# Fitting a minibinder to an Lrp/AsnC regulator

A tyrosine sat on a loop of the target, offering an aromatic ring and a hydroxyl group beside the nonpolar side chains of a beta sheet. The target was a predicted Lrp/AsnC family transcription regulator from Thermococci, possibly a single domain of it, and its partner was a 69-residue minibinder. All structures and binding outcomes here were computed, not measured.

Target sequence: MIEAIVLIVVKPGNEEKVYQEIIKDPRVKEAYRVYGEYDIIIRIEVPSIEELDRFHDEVLRKIKDIELTETLIASSYRR

Starting binder: GMERVAFEIYEEVKRERPNLELVAALGLKEENGEPMILLLFRDKRTGRVVLAVLVDAEENVYEYEAYPQ

Modelled complex:
């Protein structure tokens, strides 16, 4: 199981609409509306890198109001 | 608490990875969840976020690195 976070920038004024669309997908485990450089941060869980790529293609790339995404994959746990 | 742990992580990253800089420290809270702190670090040369560190209310620390690596 792979855990990742995605940092999302949305066209101004579309943040809530995009948020509501993203949370429909069951691979999205947590989602946050945030202020600053990014608009939405999500945490996802997928079984493989291939499924991560499918999540990008099936969900994120189909949402036209998303301007930018940055994906980071869980690499370690401590404490 | 998680704030002190987040500060210790910031100091560690600043010391251990001088090419990174902190660009956000975000308080995250689900409606029914416990609060967490997310630290975002970018590479000074590229301007891209390459490391994120999540600290939960139980002081657990989770690291995320840029994809693709």
């Amino acid at each position: 199981m792979i855990e990742a976070i995605v940092l999302i920038v949305v066209k101004p004024g579309n943040e809530e609409k995009v948020y509501q669309e993203i949370i429909k997908d069951p691979r999205v485990k947590e989602a946050y509306r945030v202020y600053g450089e990014y608009d939405i941060i999500i945490r996802i869980e997928v079984p493989s890198i291939e499924e991560l790529d499918r999540f990008h293609d099936e969900v994120l790339r189909k949402i036209k109001d998303i301007e930018l995404t940055e994906t980071l994959i869980a690499s370690s746990y401590r404490r | 608490g998680m704030e002190r742990v987040a500060f210790e992580i910031y100091e560690e990253v600043k010391r251990e990875r001088p090419n990174l800089e902190l660009v956000a420290a975000l308080g995250l809270k689900e409606e029914n969840g416990e609060p967490m702190i997310l630290l975002l670090f970018r590479d000074k040369r590229t301007g891209r976020v390459v490391l994120a560190v999540l600290v939960d209310a139980e002081e657990n620390v989770y690291e995320y690195e840029a994809y693709p690596q």

That tyrosine was Tyr38. Each trial made one or more replacements in the best binder so far, the incumbent, and compared the variant with it.

## The sheet face and the edge strand

The first trial changed binder Leu40 to Glu, and predicted binding strength was lower than for the starting design. From the binder's second strand, leucine had rested against target Leu7 and Tyr38, whereas glutamate kept only Leu7. A charged group probably suited this largely nonpolar patch poorly, so leucine stayed.

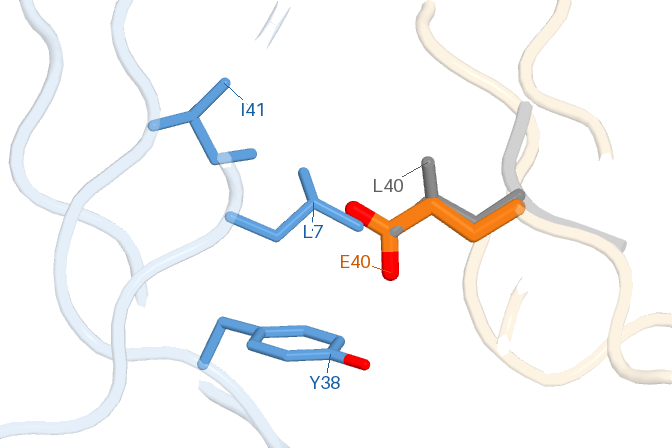
Binder Leu40 to Glu, with the old side chain gray, the new one orange, and target Leu7, Tyr38 and Ile41 blue. Throughout, dashed lines are the polar contacts of just the one model drawn; some don't hold up in repeat predictions, and the text doesn't count them.

Swapping binder Val61 to Leu left an about equally good binder in the prediction. Both residues lay against target Arg78 and joined it through backbone hydrogen bonding, which needs no particular side chain. That may explain the tolerance on this fourth strand, the binder's pairing edge. The incumbent kept valine.

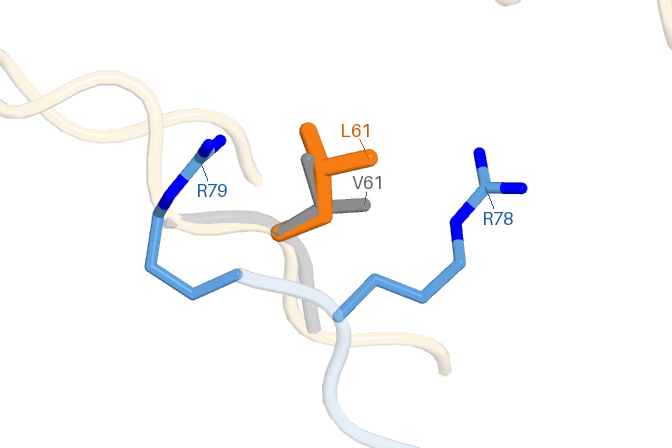
Binder Val61 to Leu beside target Arg78 and Arg79.

For binder Ala52 to Lys with Tyr62 to Asp, binding was expected to fall sharply. Ala52, on the third strand, had grazed target Leu72, while Tyr62 had leaned on target Tyr77. The variant could not be placed reliably on the target and was dropped. Crowding a lysine into the interface or losing the aromatic contact could each have been responsible.

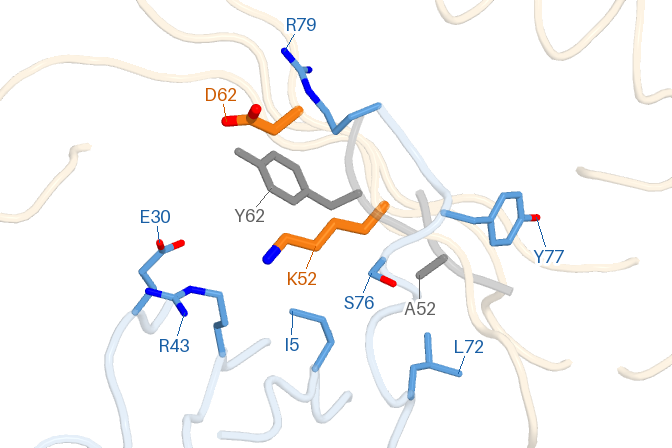
Binder Ala52 to Lys and Tyr62 to Asp, with target residues including Ile5, Leu72 and Tyr77.

## Around the target's tyrosine loop

With binder Val49 to Thr, predicted affinity improved over the incumbent. This loop valine had touched target Leu7, Tyr38 and Leu72. Threonine kept Leu7, gave up Leu72, and hydrogen bonded to target Tyr38 and Glu70, with a backbone hydrogen bond to Glu70 as well. Similar in shape to valine but carrying a hydroxyl, it seemed suited to a border between nonpolar and polar surface. Thr49 was carried forward.

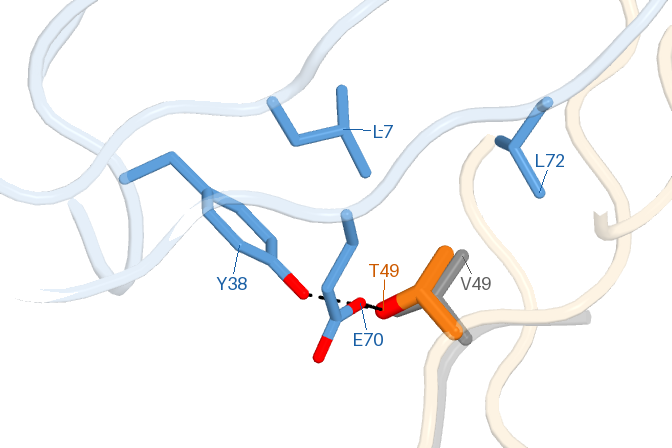
Binder Val49 to Thr among target Leu7, Tyr38, Glu70 and Leu72.

Computed binding strength for the Val23 to Glu variant was lower than for the incumbent. This residue on the binder's first strand went from brushing target Glu37 to brushing Tyr38. The salt bridge from binder Arg42 to Glu37 disappeared, as did some contacts with target Tyr77 and Arg78. An added negative charge near Glu37 may have been unwelcome, and valine remained.

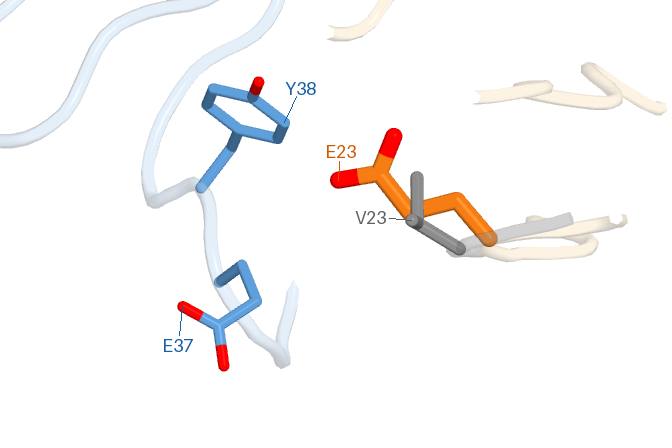
Binder Val23 to Glu near target Glu37 and Tyr38.

## The binder's first and second strands

Changing binder Lys29 to Tyr was predicted to leave a weaker binder. Either side chain only skimmed target Tyr32, although the neighboring binder Glu30 lost its contact with the target's own Glu30. These small differences did not clearly explain the result. The replacement was set aside.

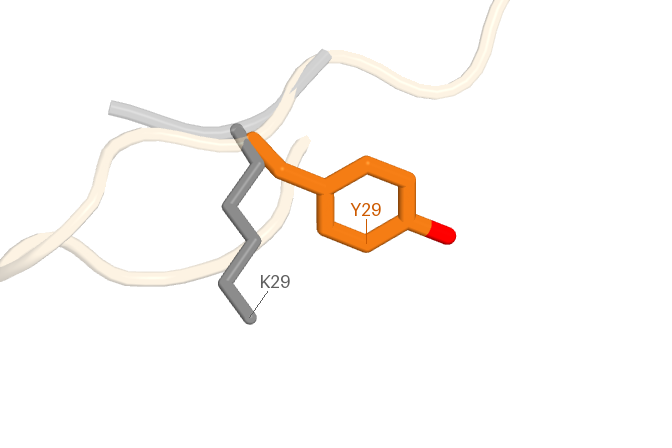
Close-up of binder Lys29 to Tyr.

For binder Leu28 to Ala, the model expected binding to fall steeply. Alanine still touched target Tyr32, as leucine had, but the whole binder shifted. Its Leu26 met target Tyr38 and Ile41, while its Glu12 lost a salt bridge to target Arg78. Leucine's bulk probably helped seat the first strand, and it was retained.

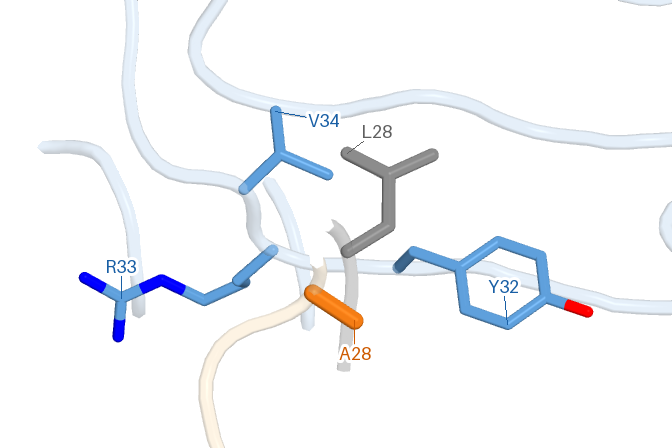
Binder Leu28 to Ala by target Tyr32, Arg33 and Val34, with the old binder overlaid on the new pose.

After binder Leu40 to Phe, predicted affinity was greatly diminished. The ring kept contact with target Leu7 but exchanged Tyr38 for Ile41, and binder Glu30 lost its packing against target Glu30 and Tyr32. Alongside the glutamate trial, this suggested that position 40 needed leucine's shape as well as its nonpolar character. The incumbent stood.

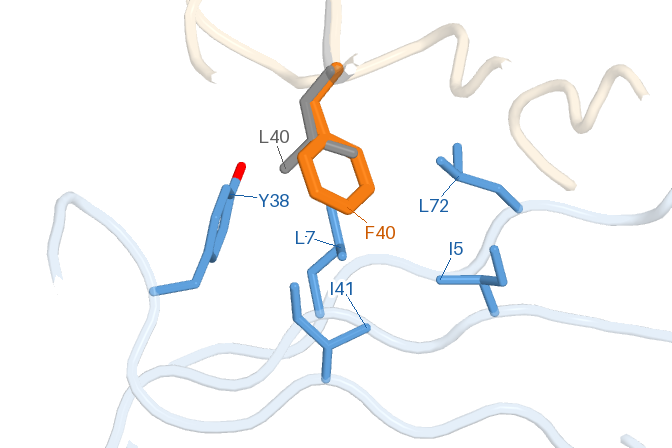
Binder Leu40 to Phe among target Ile5, Leu7, Tyr38, Ile41 and Leu72.

## The binder's helix and loops

Modelled binding strength for binder Glu12 to Arg with Pro68 to His was about level with the incumbent. On the helix, Glu12 had formed a salt bridge with target Arg78; arginine found no lasting partner, and binder Glu63 lost its bridge to Arg78 too. Loop position 68 had no stable contact before or after. Those charge pairs therefore looked dispensable, though neither replacement was adopted.

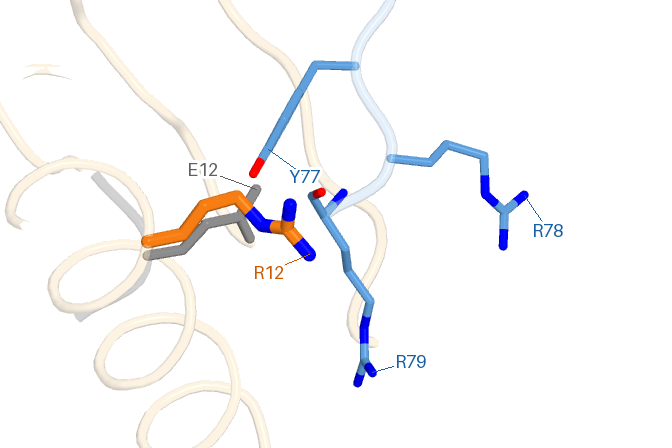
Binder Glu12 to Arg near target Tyr77, Arg78 and Arg79.

Combining binder Ile9 to Gln with Thr49 to Val left a weaker predicted binder. Helix position 9 stayed at the fringe of target Arg78. Valine touched target Leu7 and Leu72 but gave up the hydrogen bonds to Tyr38 and Glu70. Since threonine had already beaten valine on its own, that reversal was the likelier cause, though Gln9 may have contributed. Both were discarded.

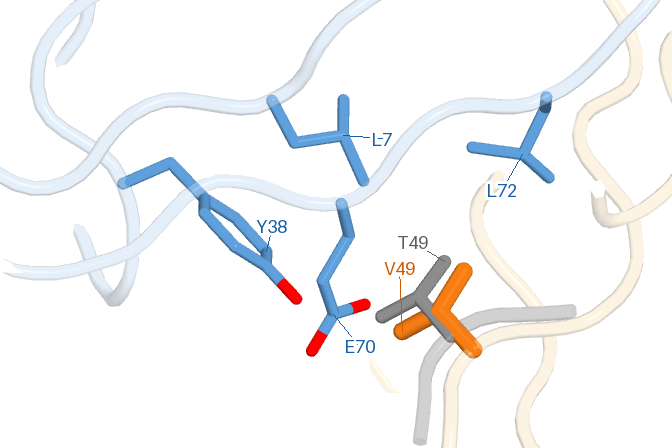
Binder Thr49 to Val with target Leu7, Tyr38, Glu70 and Leu72.

## Near target Glu30 and Arg78

For binder Met36 to Ile, binding was expected to rise. On the second strand, methionine had lightly touched target Glu30 and Tyr32, and isoleucine grazed only Tyr32. Nearby, binder Glu31 gained a backbone hydrogen bond to target Glu30, despite bringing like charges together. Beta-branched residues favor strands, so isoleucine may have steadied the local structure; its own contacts explained little. Ile36 joined the incumbent.

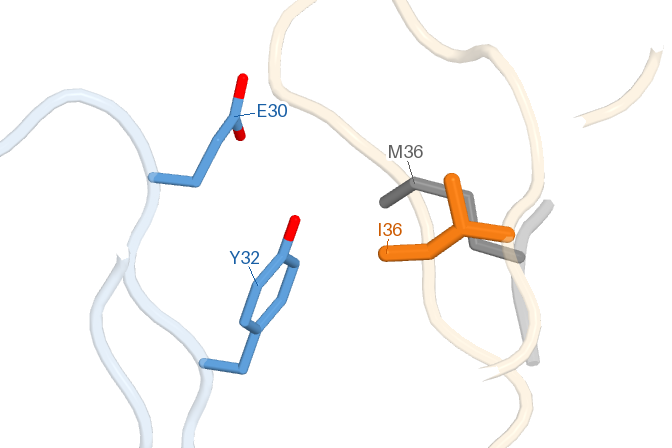
Binder Met36 to Ile beside target Glu30 and Tyr32.

With binder Glu59 to Val and Glu63 to Arg, predicted affinity was roughly retained. Position 59 lost a glancing contact with target Arg79. Arg63 kept backbone pairing with target Ser75 but lost glutamate's bonds to Ser76 and Arg78. Meanwhile, binder Glu30, Leu54 and Tyr62 picked up contacts with Arg78, perhaps compensating. Neither fourth-strand replacement was kept.

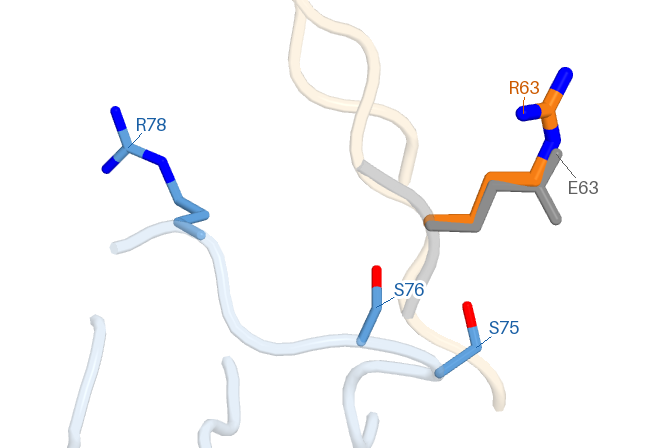
Binder Glu63 to Arg alongside target Ser75, Ser76 and Arg78.

For binder Lys29 to Ile with Glu31 to Ser, computed binding strength was higher than for the incumbent. Loop residue Ser31 kept the backbone hydrogen bond to target Glu30 and replaced a close approach of negative charges with a side-chain hydrogen bond. Lys29 had skirted target Glu30 and Tyr32, and Ile29 skirted only Tyr32. Less repulsion and a better strand former were both plausible benefits, which this trial could not separate. Both replacements went forward.

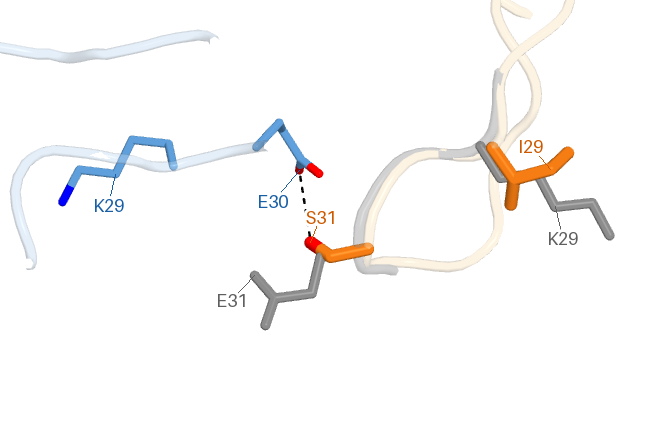
Binder Glu31 to Ser and Lys29 to Ile, with the target's Lys29 and Glu30.

## Across the sheet face

Swapping binder Arg42 to Trp and Thr49 to Tyr was predicted to leave a far weaker binder. Tryptophan reduced a second-strand salt bridge with target Glu37 to a faint touch. Tyr49 lay against target Leu7 and Tyr38 without threonine's hydrogen bonds, and binder Leu40 lost contact with Tyr38. Either large ring could have spoiled the fit around this target loop, and neither was retained.

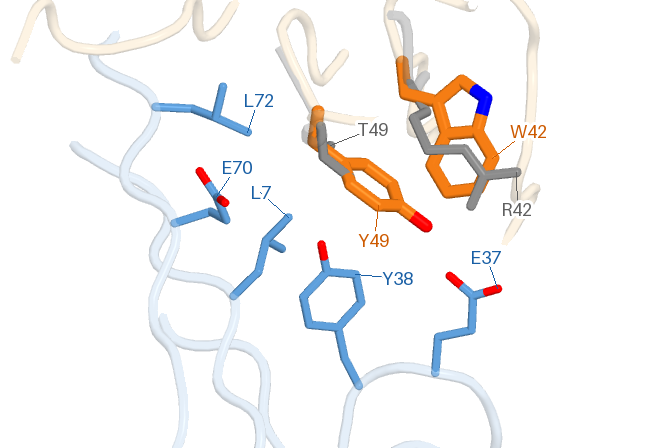
Binder Thr49 to Tyr and Arg42 to Trp, with target Leu7, Glu37, Tyr38, Glu70 and Leu72.

For binder Leu38 to Val with Arg42 to Lys, the model expected a large fall in binding. On the second strand, valine still met target Ile41 and lysine still bridged to target Glu37. Elsewhere, however, binder Leu26 and Gly27 gained contacts, while binder Glu30 and Ser31 lost interactions with target Glu30. These conservative replacements may have altered how the sheet sat, with neither singled out. The incumbent was unchanged.

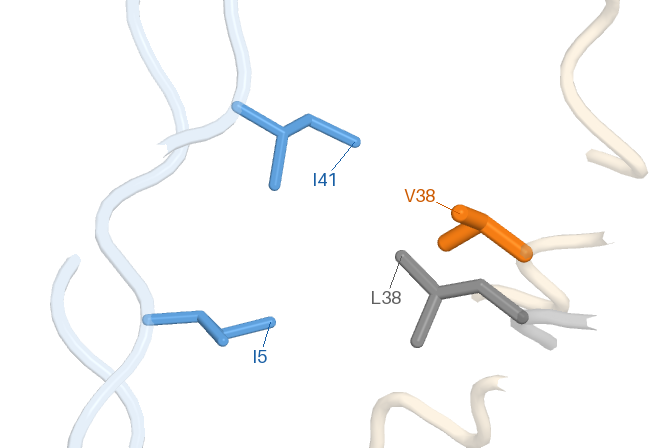
Binder Leu38 to Val next to target Ile5 and Ile41.

Following binder Leu28 to Trp, predicted affinity dropped far below the incumbent's. Tryptophan stayed against target Tyr32 and even added a hydrogen bond to it, so the contacts did not account for the loss. Because alanine had also fared badly, the position seemed to prefer an intermediate size. Leucine stayed.

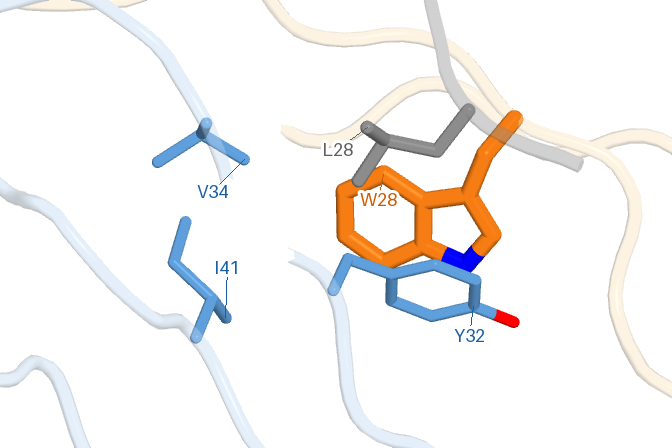
Binder Leu28 to Trp with target Tyr32, Val34 and Ile41.

## From the rim to the center

Modelled binding strength for binder Glu63 to Leu was about level with the incumbent. Leucine lost the side-chain hydrogen bond to target Ser76 and the salt bridge to Arg78, but preserved backbone pairing with Ser75 and Ser76. As in the arginine variant, the main chain appeared to matter more than the charge. Glutamate remained in place.

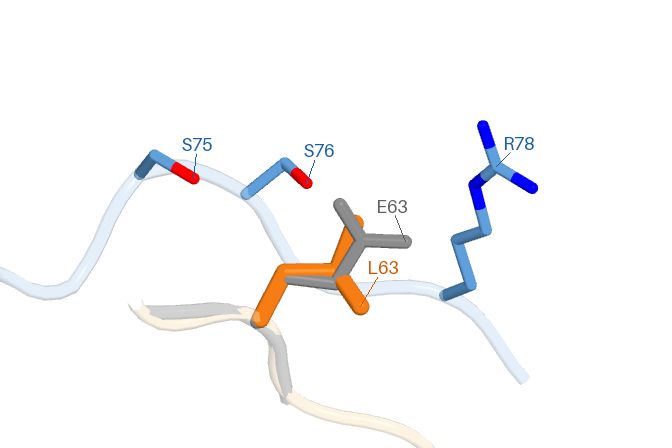
Binder Glu63 to Leu beside target Ser75, Ser76 and Arg78.

Changing binder Ser31 to Arg and Leu40 to Gly left a much weaker binder in the prediction. Arginine abandoned the hydrogen bonds to target Glu30 and lay against target Tyr32, which binder Leu28 no longer contacted. Glycine, having no side chain, lost target Leu7 and Tyr38. The result fitted the earlier sensitivity of position 40, although Arg31 could have shared the blame. The pair was rejected.

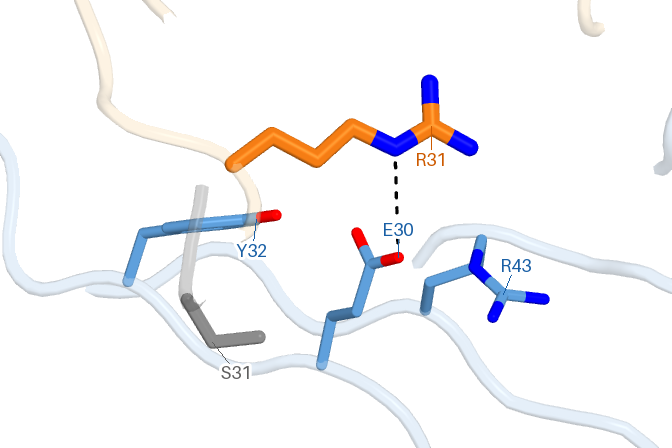
Binder Ser31 to Arg near target Glu30, Tyr32 and Arg43, with the old binder overlaid on the new pose.

## The whole interface

The best design carried Val49 to Thr, Met36 to Ile, Lys29 to Ile and Glu31 to Ser. It was predicted to bind far better than the start, with a confidently modelled interface.

Final binder: GMERVAFEIYEEVKRERPNLELVAALGLIESNGEPIILLLFRDKRTGRTVLAVLVDAEENVYEYEAYPQ

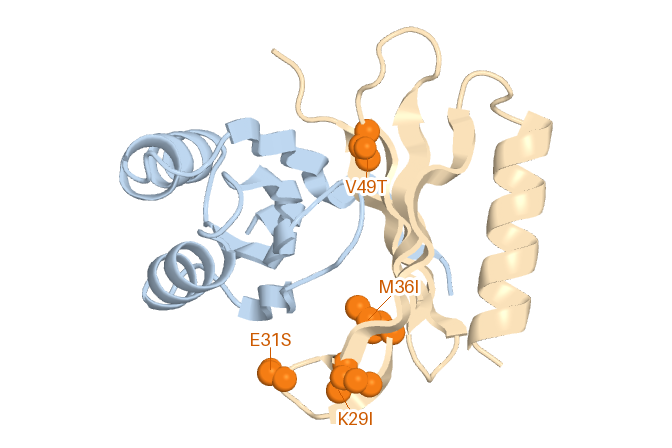
The final complex, with the target pale blue, the binder pale orange, and side chains that differ from the start as orange spheres.

The predictions favored medium-sized nonpolar side chains across the binder's sheet: Leu28 against target Tyr32, Leu40 against target Leu7 and Tyr38, and probably Leu38 against target Ile41. Beside them, they favored a small hydroxyl-bearing residue, Thr49, bonding to target Tyr38 and Glu70, and isoleucine over methionine at binder position 36. Support for binder Ile29, for Ser31 facing target Glu30, and for Arg42 facing target Glu37 came from paired replacements.

Along the edge, binder Val61, Glu63, Glu65 and Tyr67 paired with the target's backbone, and positions 61 and 63 tolerated other side chains. Binder Tyr62, Tyr64 and Tyr67 added aromatic packing, though none was tested alone. Salt bridges to target Arg78 appeared optional. The predictions argued against shrinking or enlarging the central leucines, placing glutamate at binder position 23 or 40, or putting tyrosine at position 29, and, less certainly, against crowding the target's Tyr38 loop with large rings.